The target is an EfeO-type cupredoxin-like domain-containing protein from an unclassified Chloroflexota bacterium.

Target sequence: MALACAPATQSAVAPPIPGAPEVIVIATEMRFSPGEVVLPAREVNLTVRNTGSLPHDLTVPGLGIYLLVQPGQAVTTGLRDLPRGRYDGQCGIQGHAAAGMAVAITVE

Starting binder: SEEFYRMLEAAGFTSKEVLEEFFEDVAQHLSPEESVKKVFREVVENAVEDHPEFAGNIDRYVEEMYELYLEWLRSQ

Here is the predicted structure of the unmutated complex.
Amino acid sequence: MALACAPATQSAVAPPIPGAPEVIVIATEMRFSPGEVVLPAREVNLTVRNTGSLPHDLTVPGLGIYLLVQPGQAVTTGLRDLPRGRYDGQCGIQGHAAAGMAVAITVE
Amino acid sequence: SEEFYRMLEAAGFTSKEVLEEFFEDVAQHLSPEESVKKVFREVVENAVEDHPEFAGNIDRYVEEMYELYLEWLRSQ
């Protein structure tokens, strides 16, 4: 078998954009830090780093962001031409949003 | 206690199913009591941050959550 993508656990990740600013979000149990994140609309490299013991993801449906990050892992995605506005993000792992794992996203 | 269950509901664990999904995730990844309680402490502290009326009983809520988790484990 040449390749297996694990579709339910795969995040949509684009290559980092050379020269774009980096925004870092830390996922821990059961919190994103900072709790309010600003993303530049034009170009940004968004990094989610998981420093906890559980898997976490950052799910922002309004921006099409779905980043699964295993314990000890960091994932970076390059984002372009984001629609300006305010968006709700959360961890989509079952029970984690209920445990308080949410983040406010502002694109500007 | 009744206040503990109100705290869980305020946090967003509004049904048995939601809470048990969370317990399953915890059980899949963590075993030691200290590690599990550390996670439950984060849950309680997040709830208190959003609902300050539950402040002052954090340690008790963590213990009650762990007891409930153990009851759930025994039922699996």

All structures and outcomes here are computer predictions, with no laboratory measurement behind them.

## Design 1: F13W/V39L

The starting binder is the first reference, the design to beat. Its loop residue F13 rests on target A99, and V39 in helix 3 meets target E29. What does enlarging both with F13W/V39L do?

The design scores below the reference and has no reliably predicted binding position. Crowding is plausible, but either swap could be responsible.

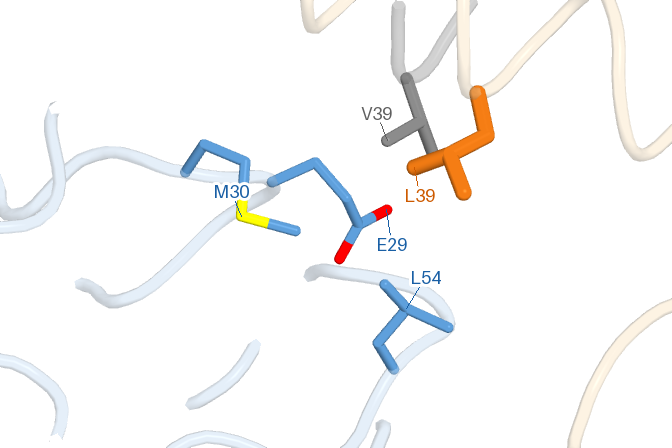
V39L near target E29, M30 and L54, with the old side chain gray, the new one orange and target residues blue. These views use one predicted model apiece and draw its polar contacts as dashes; some don't hold up in repeat predictions, and the text doesn't count them.

## Design 2: F13E

How does F13E fare, replacing the binder's ring against target A99 with a carboxylate?

It scores below the reference, and the model cannot place it confidently. Alanine's methyl group offers a charge no partner, so losing a nonpolar contact probably hurts.

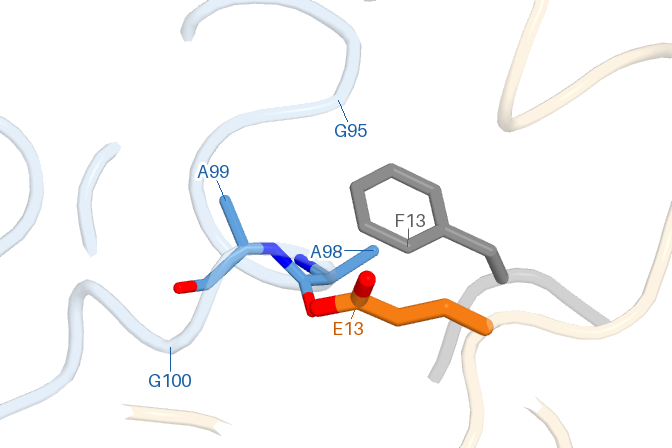
F13E, laid onto the earlier design's pose, near target G95, A98, A99 and G100.

## Design 3: L30F

Binder L30, in the loop after helix 2, touches target L54. What follows from L30F?

This design also falls below the reference, its docking uncertain. Both side chains are hydrophobic, so the ring's size or shape may be the difficulty.

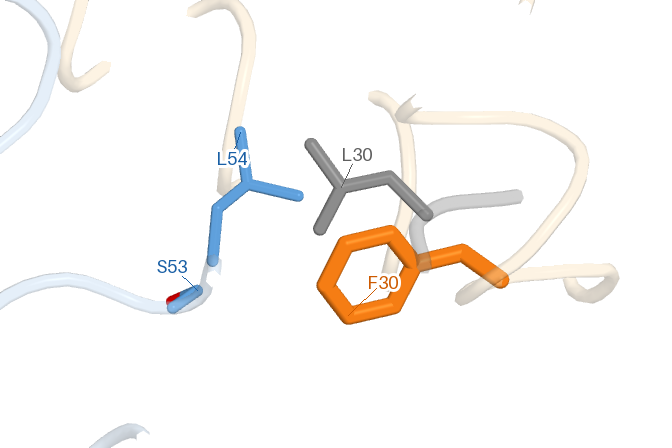
L30F beside target S53 and L54.

## Design 4: A11F

A11 in the binder's first helix only grazes target A98. What happens with A11F?

The design scores above the reference and replaces it. F11 lies against target M30 and R31 and makes a backbone hydrogen bond to R31. Binder N46 gains a hydrogen bond to target T28, while binder E49 loses its salt bridge to R31. The ring likely covers nonpolar surface that alanine cannot reach.

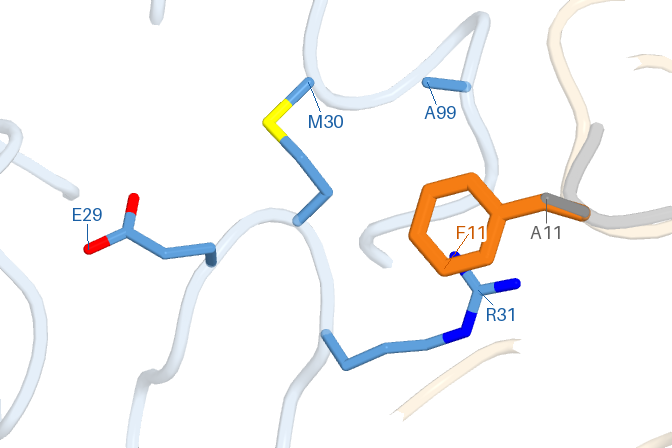
A11F near target E29, M30, R31 and A99, with the old binder laid onto the new pose.

## Design 5: V39K

Binder V39 now touches target E29 and L54. How does V39K, a positive charge beside that glutamate, compare?

It lands far below the reference, with no dependable binding position. A salt bridge looks possible on paper, but lysine may be too long for the space.

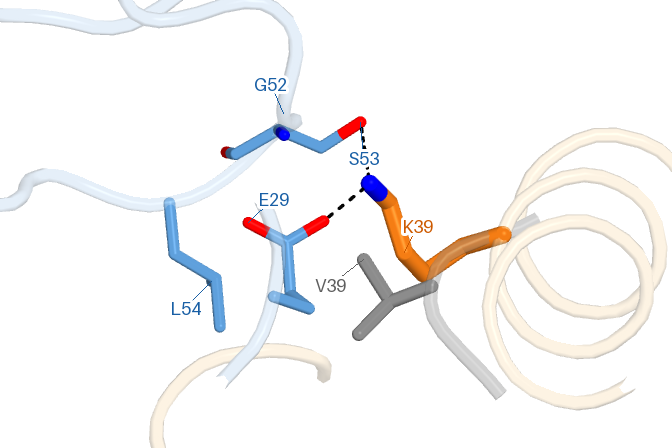
V39K among target E29, G52, S53 and L54.

## Design 6: V39S

What if V39S puts a small hydroxyl side chain against the same target residues, E29 and L54?

This design scores far above the reference and takes its place. S39 hydrogen-bonds to E29 and no longer touches L54, which gains contacts with binder F22 and D25. Serine seems both to satisfy the glutamate and to let helix 2 settle against L54.

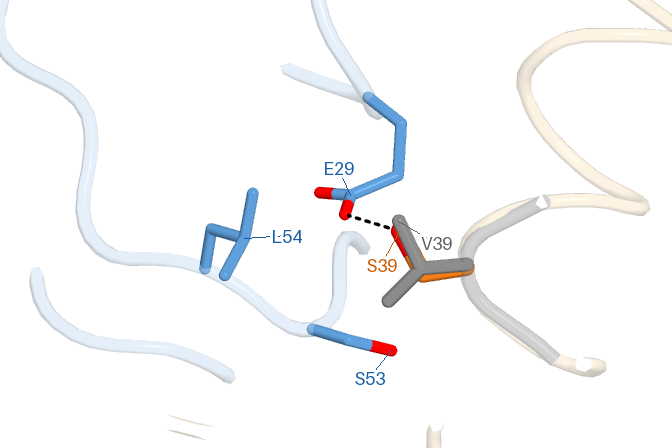
V39S with target E29, S53 and L54.

## Design 7: H29Y

Binder H29 in helix 2 leans on target L54 and P55. What does the larger ring of H29Y bring?

The result is below the reference. Y29 touches the same two residues, so the contacts do not explain the drop.

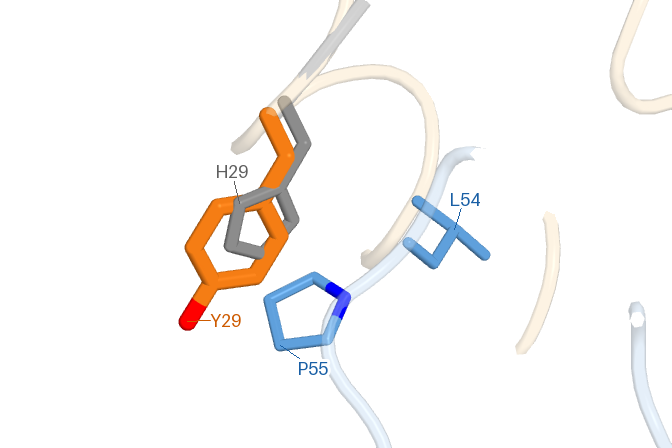
H29Y against target L54 and P55.

## Design 8: F13I/H29V

F13I/H29V replaces the binder's rings at target A99 and at L54 and P55 with branched aliphatic groups. How does it score?

Far below the reference. V29 keeps both partners, but I13 hardly reaches A99. Binder D25 leaves L54, and binder E42 loses a hydrogen bond to target E29, though binder V43 gains contact there. Poorer coverage of A99 may contribute, but the swaps cannot be separated.

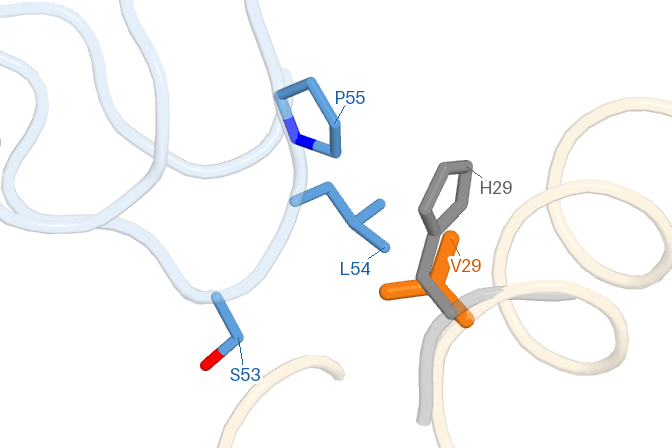
H29V near target S53, L54 and P55.

## Design 9: V43N

V43 in the binder's third helix just brushes target E29 and M30. What does the polar swap V43N do?

It drops the design far below the reference. N43 contacts E29, their backbones hydrogen-bond, and binder N46 and E49 gain polar links to target R31. Yet binder F11 loses its hold on M30 and R31, which probably outweighs those gains.

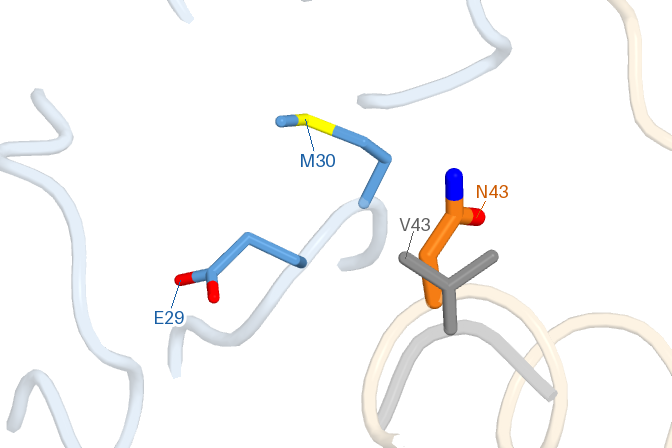
V43N beside target E29 and M30.

## Design 10: E42Q/N46Q

In helix 3, binder E42 hydrogen-bonds to the backbone of target E29, with their negative charges close together. Binder N46 bonds to that backbone and to target T28, and touches target R31. Where does E42Q/N46Q land?

It scores above the reference and becomes the new one. Q42 bonds to the backbones of target E29 and T51, while Q46 keeps only the R31 contact. Relief of charge repulsion is a plausible reason, though neither swap is tested alone.

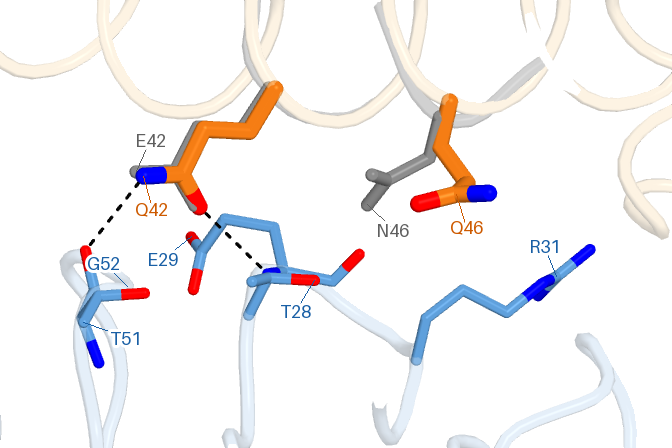
E42Q/N46Q near target T28, E29, R31, T51 and G52.

## Design 11: S39V

Binder S39 hydrogen-bonds to target E29. With both glutamines in place, what does reverting it by S39V do?

The design scores far below the reference. V39 touches E29 and target L54 but lacks the hydrogen bond, and binder F22, D25 and H29 all lose L54. This supports the idea that serine provides both a polar partner and room.

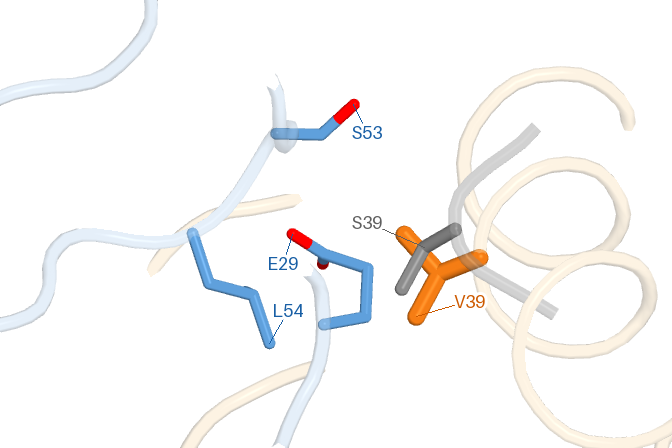
S39V near target E29, S53 and L54.

## Design 12: Q46V

Binder Q46 lies along target R31. How does the shorter, nonpolar Q46V fare?

It comes in below the reference. V46 still touches R31, leaving no clear cause in the contacts, though a polar group may better suit arginine's surroundings.

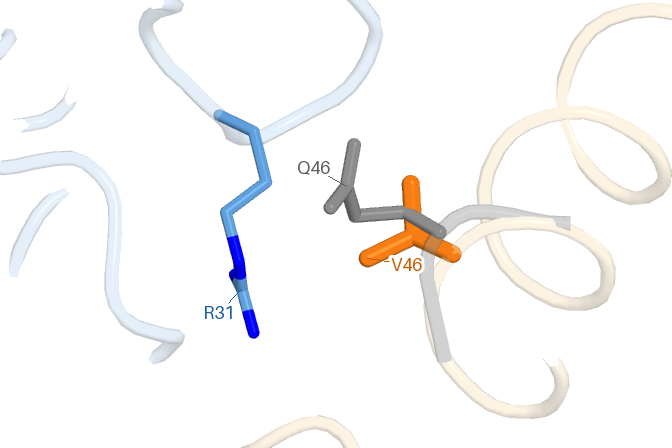
Q46V next to target R31.

## Design 13: E21T

Binder E21 in helix 2 touches target G95. What comes of shortening and neutralizing it with E21T?

The design scores about level with the reference, which stays. T21 touches target Q94 instead, suggesting that this position needs neither glutamate's charge nor its length.

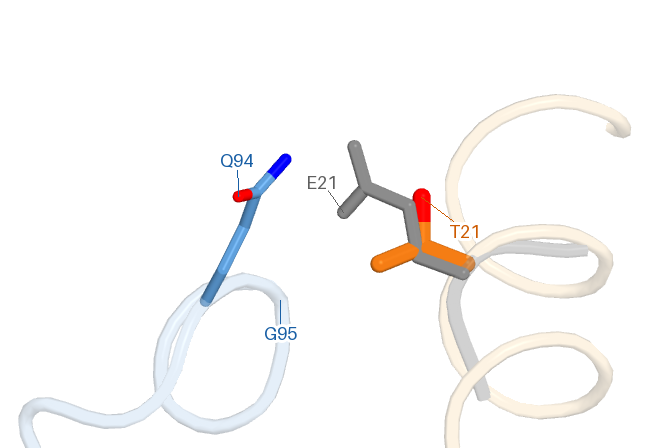
E21T beside target Q94 and G95.

## Design 14: F11V/E21L

Binder F11 covers target M30 and R31, and binder E21 meets target G95. What is the effect of F11V/E21L?

The score is far below the reference. L21 touches target Q94 and G95, while V11 keeps only the backbone bond to R31. Binder S39 and Q42 fit less closely against target E29, which binder V43 now touches. The missing ring is the likelier cause, though the pairing leaves that unproven.

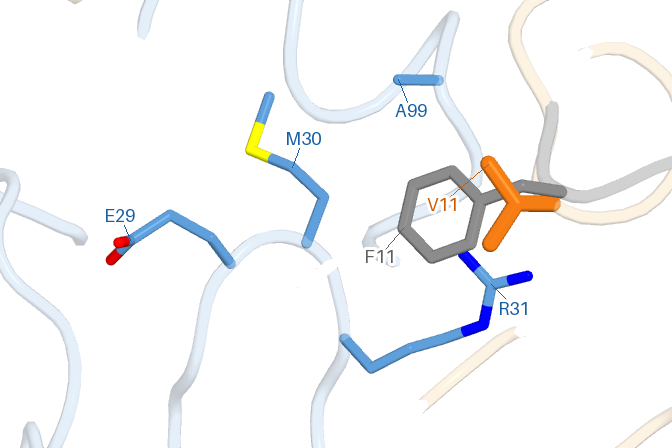
F11V near target E29, M30, R31 and A99.

## Design 15: Q42M

Binder Q42 hydrogen-bonds to the backbones of target E29 and T51. What happens when Q42M removes its amide?

The score roughly matches the reference, and glutamine is kept. M42 rests against E29 and target G52 without those bonds, and binder D25 loses target L54. Being uncharged beside E29 may matter more here than hydrogen bonding.

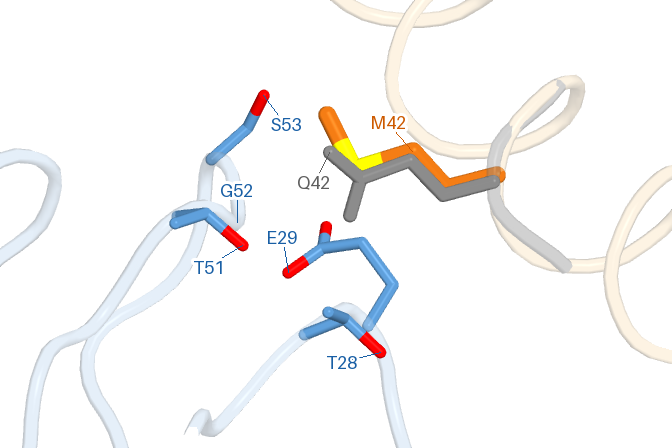
Q42M among target T28, E29, T51, G52 and S53.

## Design 16: E21L/S39V

E21L/S39V alters the binder's contact with target G95 and its hydrogen bond to target E29. How does this pair compare?

It scores below the reference. L21 touches target Q94 and G95, V39 meets E29 without a hydrogen bond, and binder Q42 loses both bonds to the target backbone. The drop is smaller than with S39V alone, so L21 may partly compensate.

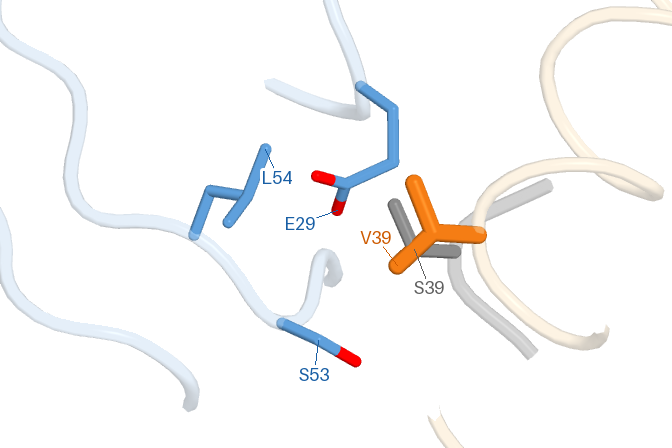
S39V alongside target E29, S53 and L54.

## What the target wants

The best binder is design 10, which carries A11F/V39S/E42Q/N46Q, scores far above the start and has a confidently predicted interface.

Final binder: SEEFYRMLEAFGFTSKEVLEEFFEDVAQHLSPEESVKKSFRQVVEQAVEDHPEFAGNIDRYVEEMYELYLEWLRSQ

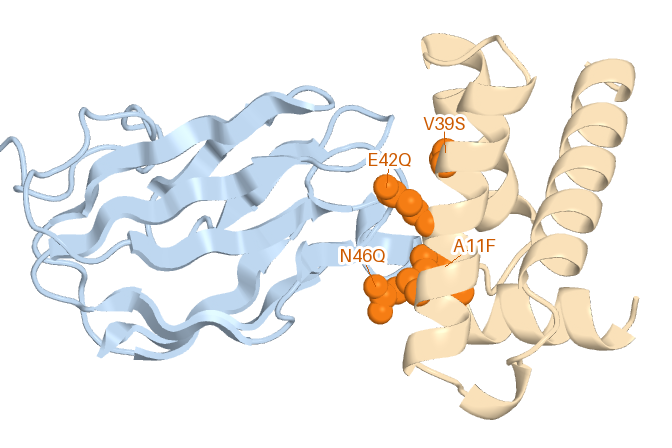
The final complex, with the target pale blue, the binder pale orange and side chains that differ from the start as orange spheres.

Around target E29, the predictions favor a small hydrogen-bond donor at binder position 39 and an uncharged side chain, glutamine or methionine, at 42. They disfavor valine or lysine at 39 and asparagine at 43. Beside target R31, they prefer glutamine to valine at binder position 46.

They also favor phenylalanine at binder position 11, over target M30 and R31, and at 13, on target A99. Designs that replace either ring score lower, though most carry a second swap.

Target L54 is modelled as a shared contact for binder F22, D25, H29 and L30, with D25 also hydrogen-bonding to target H96. Larger rings at 29 or 30 are best avoided, whereas binder position 21 appears tolerant.